# A nanobody against a Parabacteroides DUF4248 protein

A tryptophan set in a helix was the most distinctive residue of the site examined on this target, a DUF4248 domain-containing protein from Parabacteroides.

Target sequence, possibly a single domain: MKIQTYSTKELAMMYFDSEPSSSTRQLKSWIERNKELKIKLIANGYSNRQRIWTPKQVELLFHYLGEP

Starting nanobody: ELQLVESGGGLVQAGGSLTVSCAASGSTDGILSMGWSRQAPGKERELVAEIRRPGRTNYADTVKGRFTISRDNAKNTLYLQMNSLKPEDTAMYYCAAKVLSLVGPDYPEYWGQGTQVTVSG

Predicted starting complex, target first:
Amino acid sequence: MKIQTYSTKELAMMYFDSEPSSSTRQLKSWIERNKELKIKLIANGYSNRQRIWTPKQVELLFHYLGEP
Amino acid sequence: ELQLVESGGGLVQAGGSLTVSCAASGSTDGILSMGWSRQAPGKERELVAEIRRPGRTNYADTVKGRFTISRDNAKNTLYLQMNSLKPEDTAMYYCAAKVLSLVGPDYPEYWGQGTQVTVSG
Repeated sequence: MKIQTYSTKELAMMYFDSEPSSSTRQLKSWIERNKELKIKLIANGYSNRQRIWTPKQVELLFHYLGEP
Repeated sequence: ELQLVESGGGLVQAGGSLTVSCAASGSTDGILSMGWSRQAPGKERELVAEIRRPGRTNYADTVKGRFTISRDNAKNTLYLQMNSLKPEDTAMYYCAAKVLSLVGPDYPEYWGQGTQVTVSG
């Protein structure tokens, strides 16, 4: 997977292949459950309401959860 | 806590078909991917197929076009449809799952006990 900007919806659907709201909820649940990931995302500007992920945030996500 | 139980193995003639299943129970909501590996006597375990989601699968070259991996998330069950079976497909088939880590980037991997598939010519 290419490290680039993605929407929260795009990332969630790549991981879970479900309805957008269900996939987004599950992605947020996975981030909450991995506290090292969450700490690093927040340090890089992550907020619970964000719609667009920066390449650095995407890199962190793929590192901790594996590529979708 | 995550448990994987394979079933559906057995004896089949060369050229035949067989479906093996893997039922996942316990903490299934954190599964990142599931897959099948096989081990023949005296050989190393090898990856056969892996699935993250229906459009994201990977197969060993030796089974491409003959085997199809699928996953029913509602039943937490992984399937491997094996067609055009050959004697060299004879092996113990193991289900595996990579699971979300709670603290770091490691992906704990859970394995089932295996189901024997024997292909006679």

Every structure and binding outcome here was computed, so each is a plausible estimate rather than a measurement. Numbering runs sequentially along each chain, without an antibody scheme, and all changes were in the nanobody.

## Proline 54 to glycine and tyrosine 107 to leucine

The first candidate changed Pro54 in CDR2 and Tyr107 in CDR3, whose contacts were unknown because the starting design could not be placed reliably. It was predicted to bind far more tightly, and both changes were kept. Gly54 made a backbone-to-backbone hydrogen bond with target Tyr15, while Leu107 grazed target Tyr64 and Leu65. Glycine's flexibility may have helped, but neither change was tested alone.

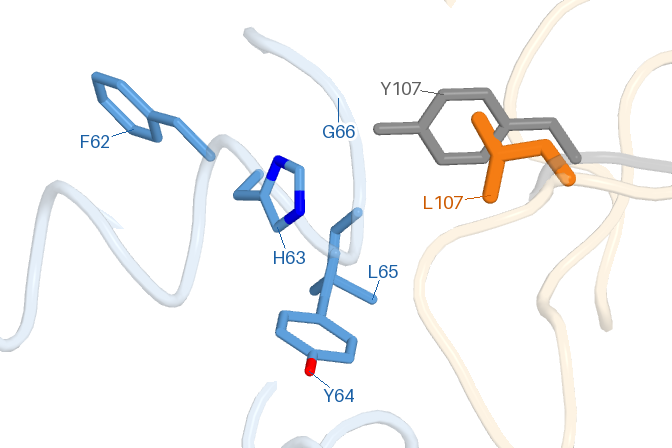
Tyrosine 107 (gray) to leucine (orange), with target residues Phe62 through Gly66 in blue. Dashes in these pictures mark polar contacts in a single prediction; the description keeps to bonds found in a majority of the models.

## Arginine 56 to leucine

Arg56 in CDR2 hydrogen-bonded to the backbone of target Pro68. For leucine here, predicted binding was far lower. No reliable pose remained, probably because a hydrocarbon side chain cannot donate that bond.

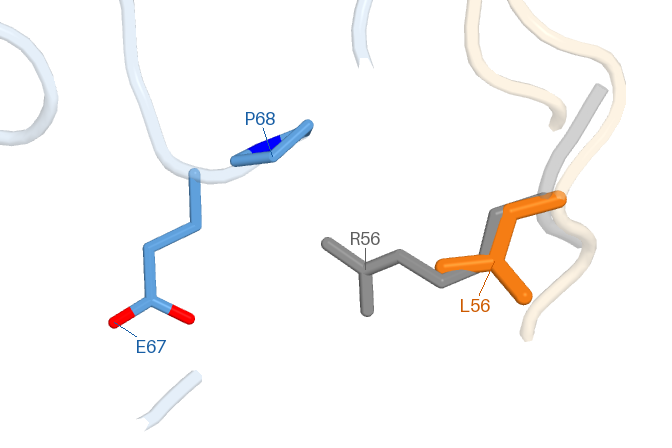
Arginine 56 to leucine, beside target Glu67 and Pro68.

## Aspartate 29 to glutamine

Asp29 in CDR1 formed a salt bridge with target Arg33. With glutamine, the computed verdict was strongly unfavorable. Gln29 only brushed target Trp30 and Arg33, and binder Val103 lost its backbone bond to target Glu36. Arg33 seemed to need a negatively charged partner.

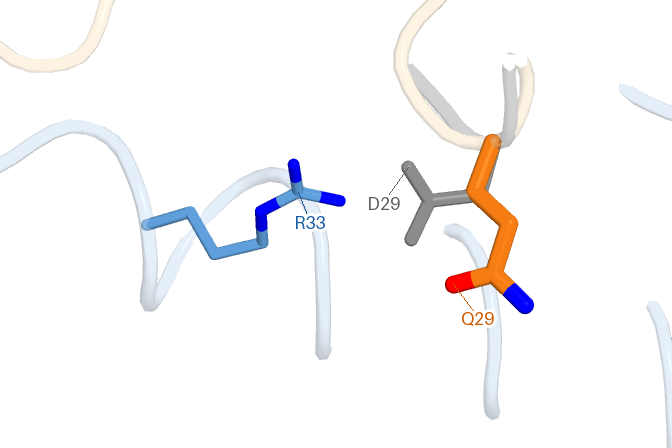
Aspartate 29 to glutamine, beside target Arg33.

## Arginine 52 to asparagine and valine 103 to serine

Arg52 in CDR2 lay against target Glu67 and Pro68, hydrogen-bonding to the Glu67 backbone, while Val103 in CDR3 paired backbones with target Glu36. I'd call this candidate a heavy loser in predicted binding. It had no dependable pose. Asparagine may have been too short to reach, though serine could also have been responsible.

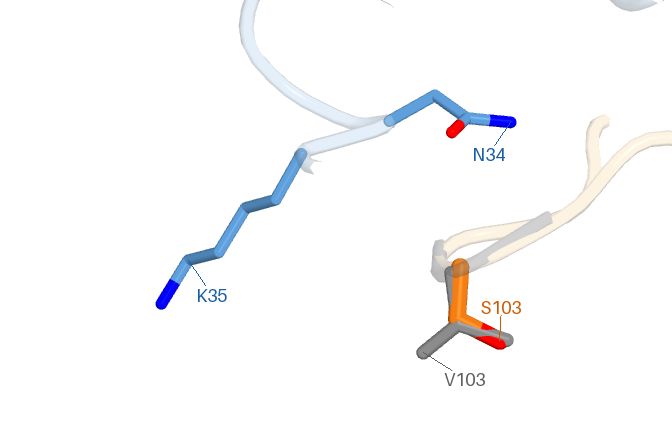
Valine 103 to serine, near target Asn34 and Lys35.

## Glycine 30 to aspartate

Gly30 in CDR1 made only glancing contact with target Trp30 and Arg33. The aspartate variant was predicted to bind more strongly than the best design so far, and was carried forward. Asp30 took over the salt bridge to Arg33 from binder Asp29, perhaps because it presented the charge from a better position.

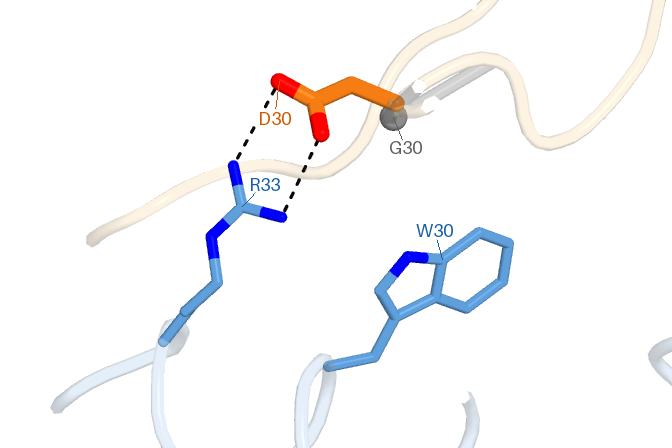
Glycine 30 to aspartate, beside target Trp30 and Arg33.

## Glycine 104 to asparagine

The backbone of Gly104 in CDR3 hydrogen-bonded to target Asn34. Following the change to asparagine, the target was expected to be bound far worse. The nanobody could no longer be placed with confidence, suggesting that the loop needed glycine's small size or unusual backbone angles.

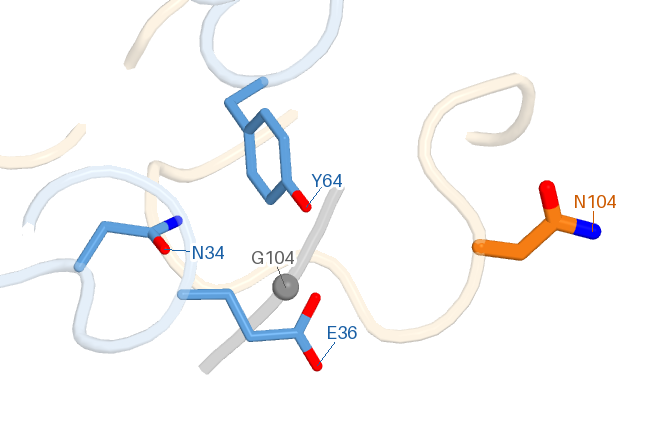
Glycine 104 to asparagine, overlaid on the earlier pose, with target Asn34, Glu36 and Tyr64.

## Arginine 56 to tyrosine and glycine 104 to arginine

Binder Arg56 now formed a salt bridge with target Glu67 besides its bond to Pro68, and Gly104 still held target Asn34. This variant bound far less tightly in the prediction, with no credible pose. Lost charge pairing or a crowded loop could each explain it.

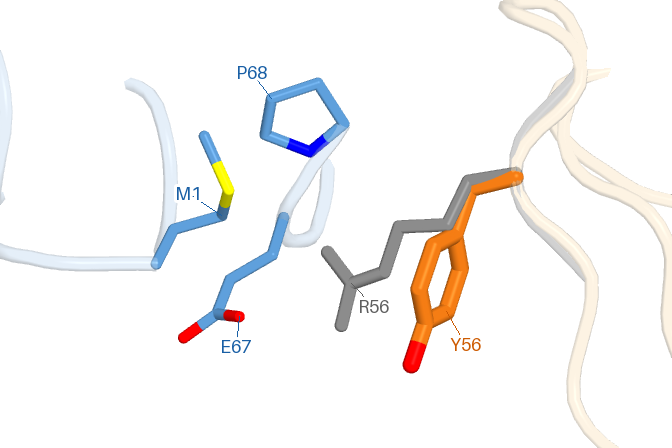
Arginine 56 to tyrosine, overlaid on the earlier pose, with target Met1, Glu67 and Pro68.

## Leucine 107 to phenylalanine

Binder Leu107 scarcely reached target Tyr64 and Leu65. For phenylalanine, modelled binding was much lower. The ring settled against both residues and target Gly66, but binder Leu32 lost its packing on Leu65. The added bulk may have displaced a more useful contact.

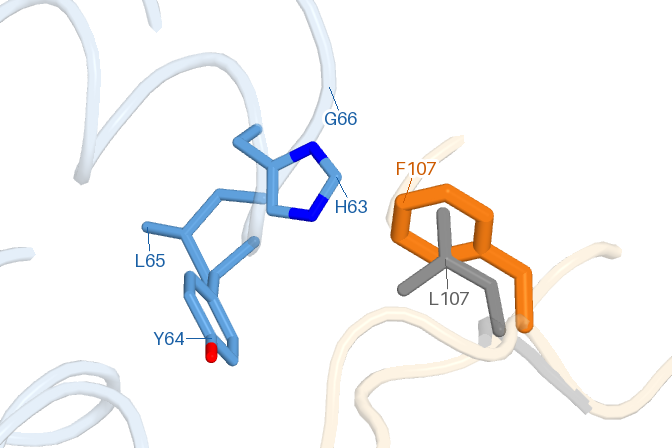
Leucine 107 to phenylalanine, beside target His63 through Gly66.

## Leucine 102 to glutamine and valine 103 to arginine

In CDR3, Leu102 rested on target Arg33 and paired backbones with target Lys35, as Val103 did with Glu36. Looking at the two changes together, the predicted verdict was unfavorable. Both backbone bonds survived, but the packing on Arg33 did not. That loss, or a new positive charge near target Lys35, might have been the cost.

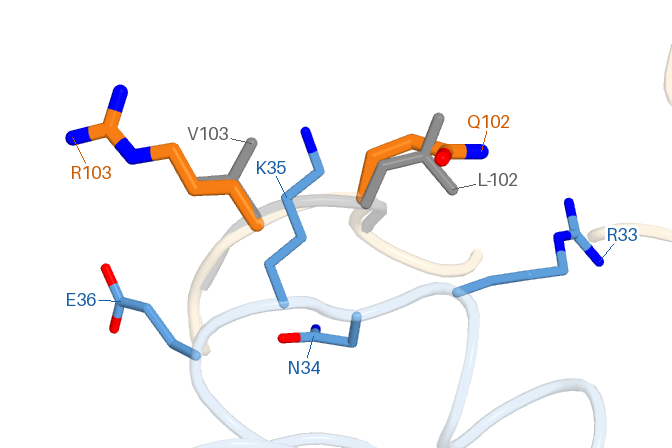
Leucine 102 to glutamine and valine 103 to arginine, along target Arg33 through Glu36.

## Glycine 104 to tyrosine

This candidate put tyrosine where binder Gly104 bonded through its backbone to target Asn34. I'd call it a loser for predicted binding, by a wide margin. No trustworthy pose emerged, consistent with there being little room for a side chain.

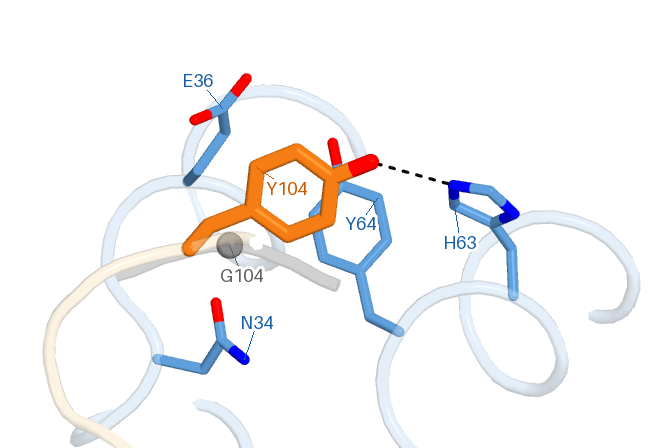
Glycine 104 to tyrosine, among target Asn34, Glu36, His63 and Tyr64.

## Arginine 52 to lysine

Binder Arg52 bonded to the backbone of target Glu67 and leaned on Glu67 and Pro68. Assessed against the best design so far, the lysine variant had stronger computed binding and replaced it. Lys52 kept the hydrogen bond and the Pro68 contact but no longer packed against Glu67. These contacts did not explain the gain.

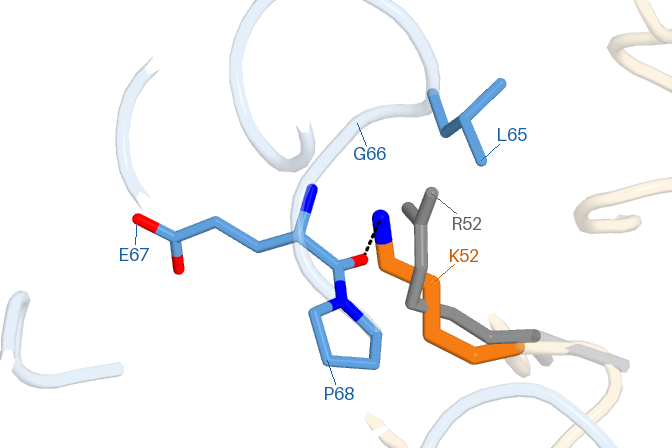
Arginine 52 to lysine, beside target Leu65 through Pro68.

## Glycine 54 to methionine

Binder Gly54 shared a backbone hydrogen bond with target Tyr15. Following the change to methionine, the target was predicted to be bound less well. Met54 lay across target Tyr15, Phe16 and Asp17, and binder Leu32 and Arg53 gained contacts with Tyr15. However, the original backbone bond disappeared, as did the salt bridge from framework Arg71 to target Asp17. Those losses apparently outweighed the additions.

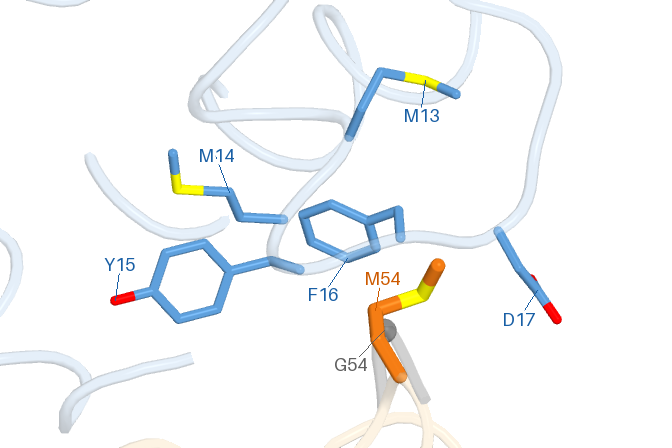
Glycine 54 to methionine, beside target Met13 through Asp17.

## Glycine 54 to tryptophan

The same glycine, bonded to target Tyr15, was next changed to tryptophan. This variant was modelled as binding far less tightly than the best design so far. It found no convincing placement, presumably because the rigid ring prevented a close backbone approach.

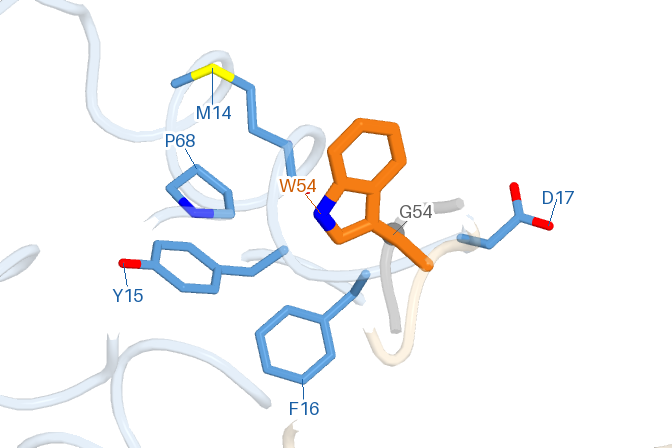
Glycine 54 to tryptophan, with target Met14 through Asp17 and Pro68.

## Leucine 100 to phenylalanine and leucine 107 to proline

Leu100 in CDR3 sat against target Trp30 and Arg33, while Leu107 skimmed target Tyr64 and Leu65. For this pair, predicted binding was about steady, and neither change was kept. Phe100 extended its packing to target Asn34 and Leu65, Pro107 rested on Tyr64 and Leu65, and binder Asp106 paired backbones with target His63. Meanwhile the binder lost the Arg71 salt bridge and the backbone bonds from Leu102 and Val103, so gains and losses may have cancelled.

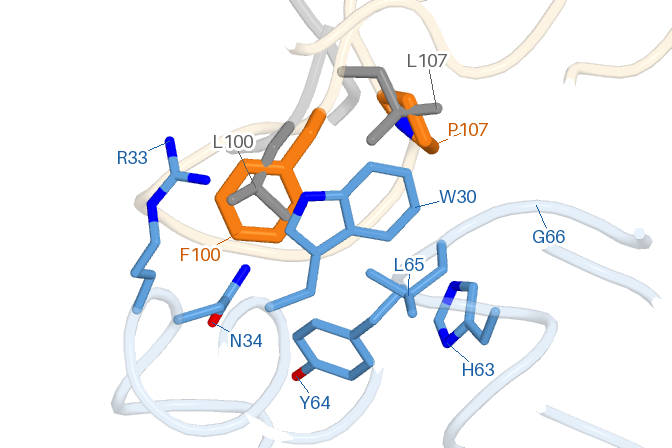
Leucine 100 to phenylalanine and leucine 107 to proline, with target Trp30, Arg33, Asn34 and His63 through Gly66.

## Glycine 104 to arginine and leucine 107 to glutamine

Binder Gly104 bonded to target Asn34, and Leu107 lightly touched target Tyr64 and Leu65. The computed verdict on changing both was strongly unfavorable. Arg104 merely grazed Tyr64, and Gln107 made no lasting contact. Binder Leu32, Arg71 and Leu102 also lost their respective contacts with target Leu65, Asp17 and Lys35. Earlier candidates made losing glycine the likelier cause, though glutamine may have contributed.

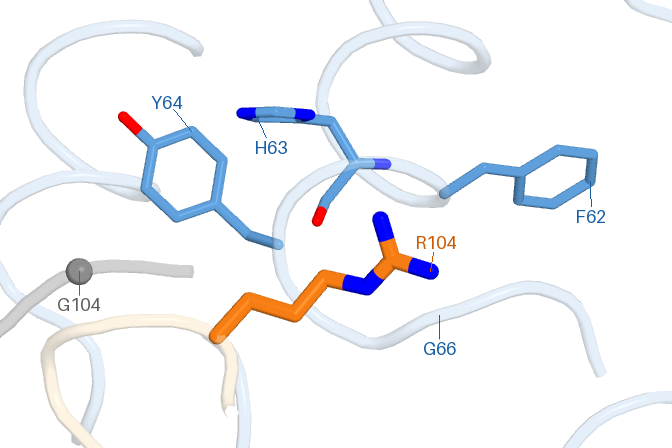
Glycine 104 to arginine, with the earlier binder overlaid on the new pose, near target Phe62, His63, Tyr64 and Gly66.

## Leucine 102 to proline

Binder Leu102 lay on target Arg33 and paired backbones with target Lys35. I'd call proline neutral for predicted binding, and it was not adopted. Pro102 kept the backbone bond but lost the Arg33 packing, perhaps offset by new packing of binder Val103 against target Glu36.

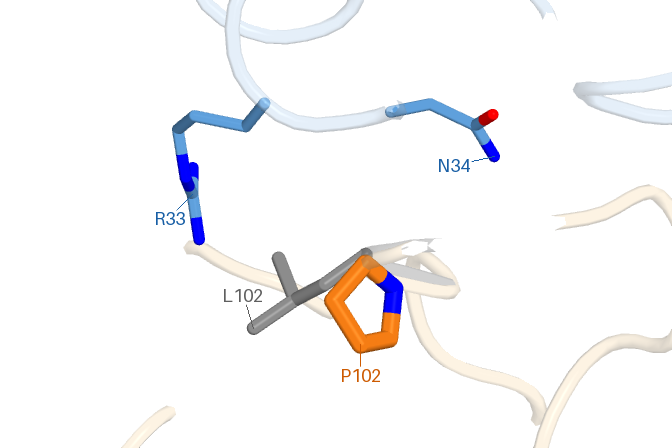
Leucine 102 to proline, beside target Arg33 and Asn34.

## The best design and what the target wanted

The best design overall carried proline 54 to glycine, tyrosine 107 to leucine, glycine 30 to aspartate and arginine 52 to lysine. It had a confidently modelled interface and was predicted to bind far better than the start.

Final sequence: ELQLVESGGGLVQAGGSLTVSCAASGSTDDILSMGWSRQAPGKERELVAEIKRGGRTNYADTVKGRFTISRDNAKNTLYLQMNSLKPEDTAMYYCAAKVLSLVGPDLPEYWGQGTQVTVSG

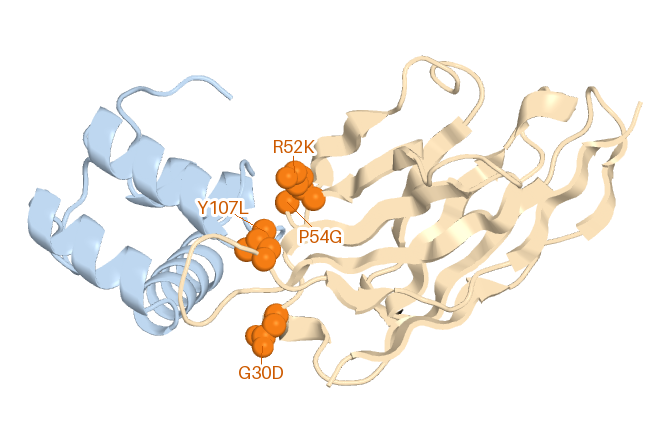
The final complex, with the target pale blue, the binder pale orange and side chains differing from the start as orange spheres.

In CDR1, the predictions favored an acid facing target Arg33, best supplied by Asp30. Nearby, binder Leu32, Arg53 and Leu100 packed around target Trp30. They also favored long, basic hydrogen-bond donors, Lys52 and Arg56, at the target's terminal Glu67 and Pro68, while framework Arg71 paired with target Asp17.

Much of the remaining interface was backbone. Binder Gly54 met target Tyr15, and binder Ser101 through Gly104 ran along target Asn34 through Glu36, with binder Pro105 against target His63 and Tyr64. The predictions favored glycine at 54 and 104, accepted leucine or proline at 102, and preferred leucine to phenylalanine at 107. They argued against adding side chains at those glycines, leaving target Arg33 without an acid, or putting a hydrophobic residue at 56. Extra packing brought no predicted advantage when it cost existing hydrogen bonds and salt bridges.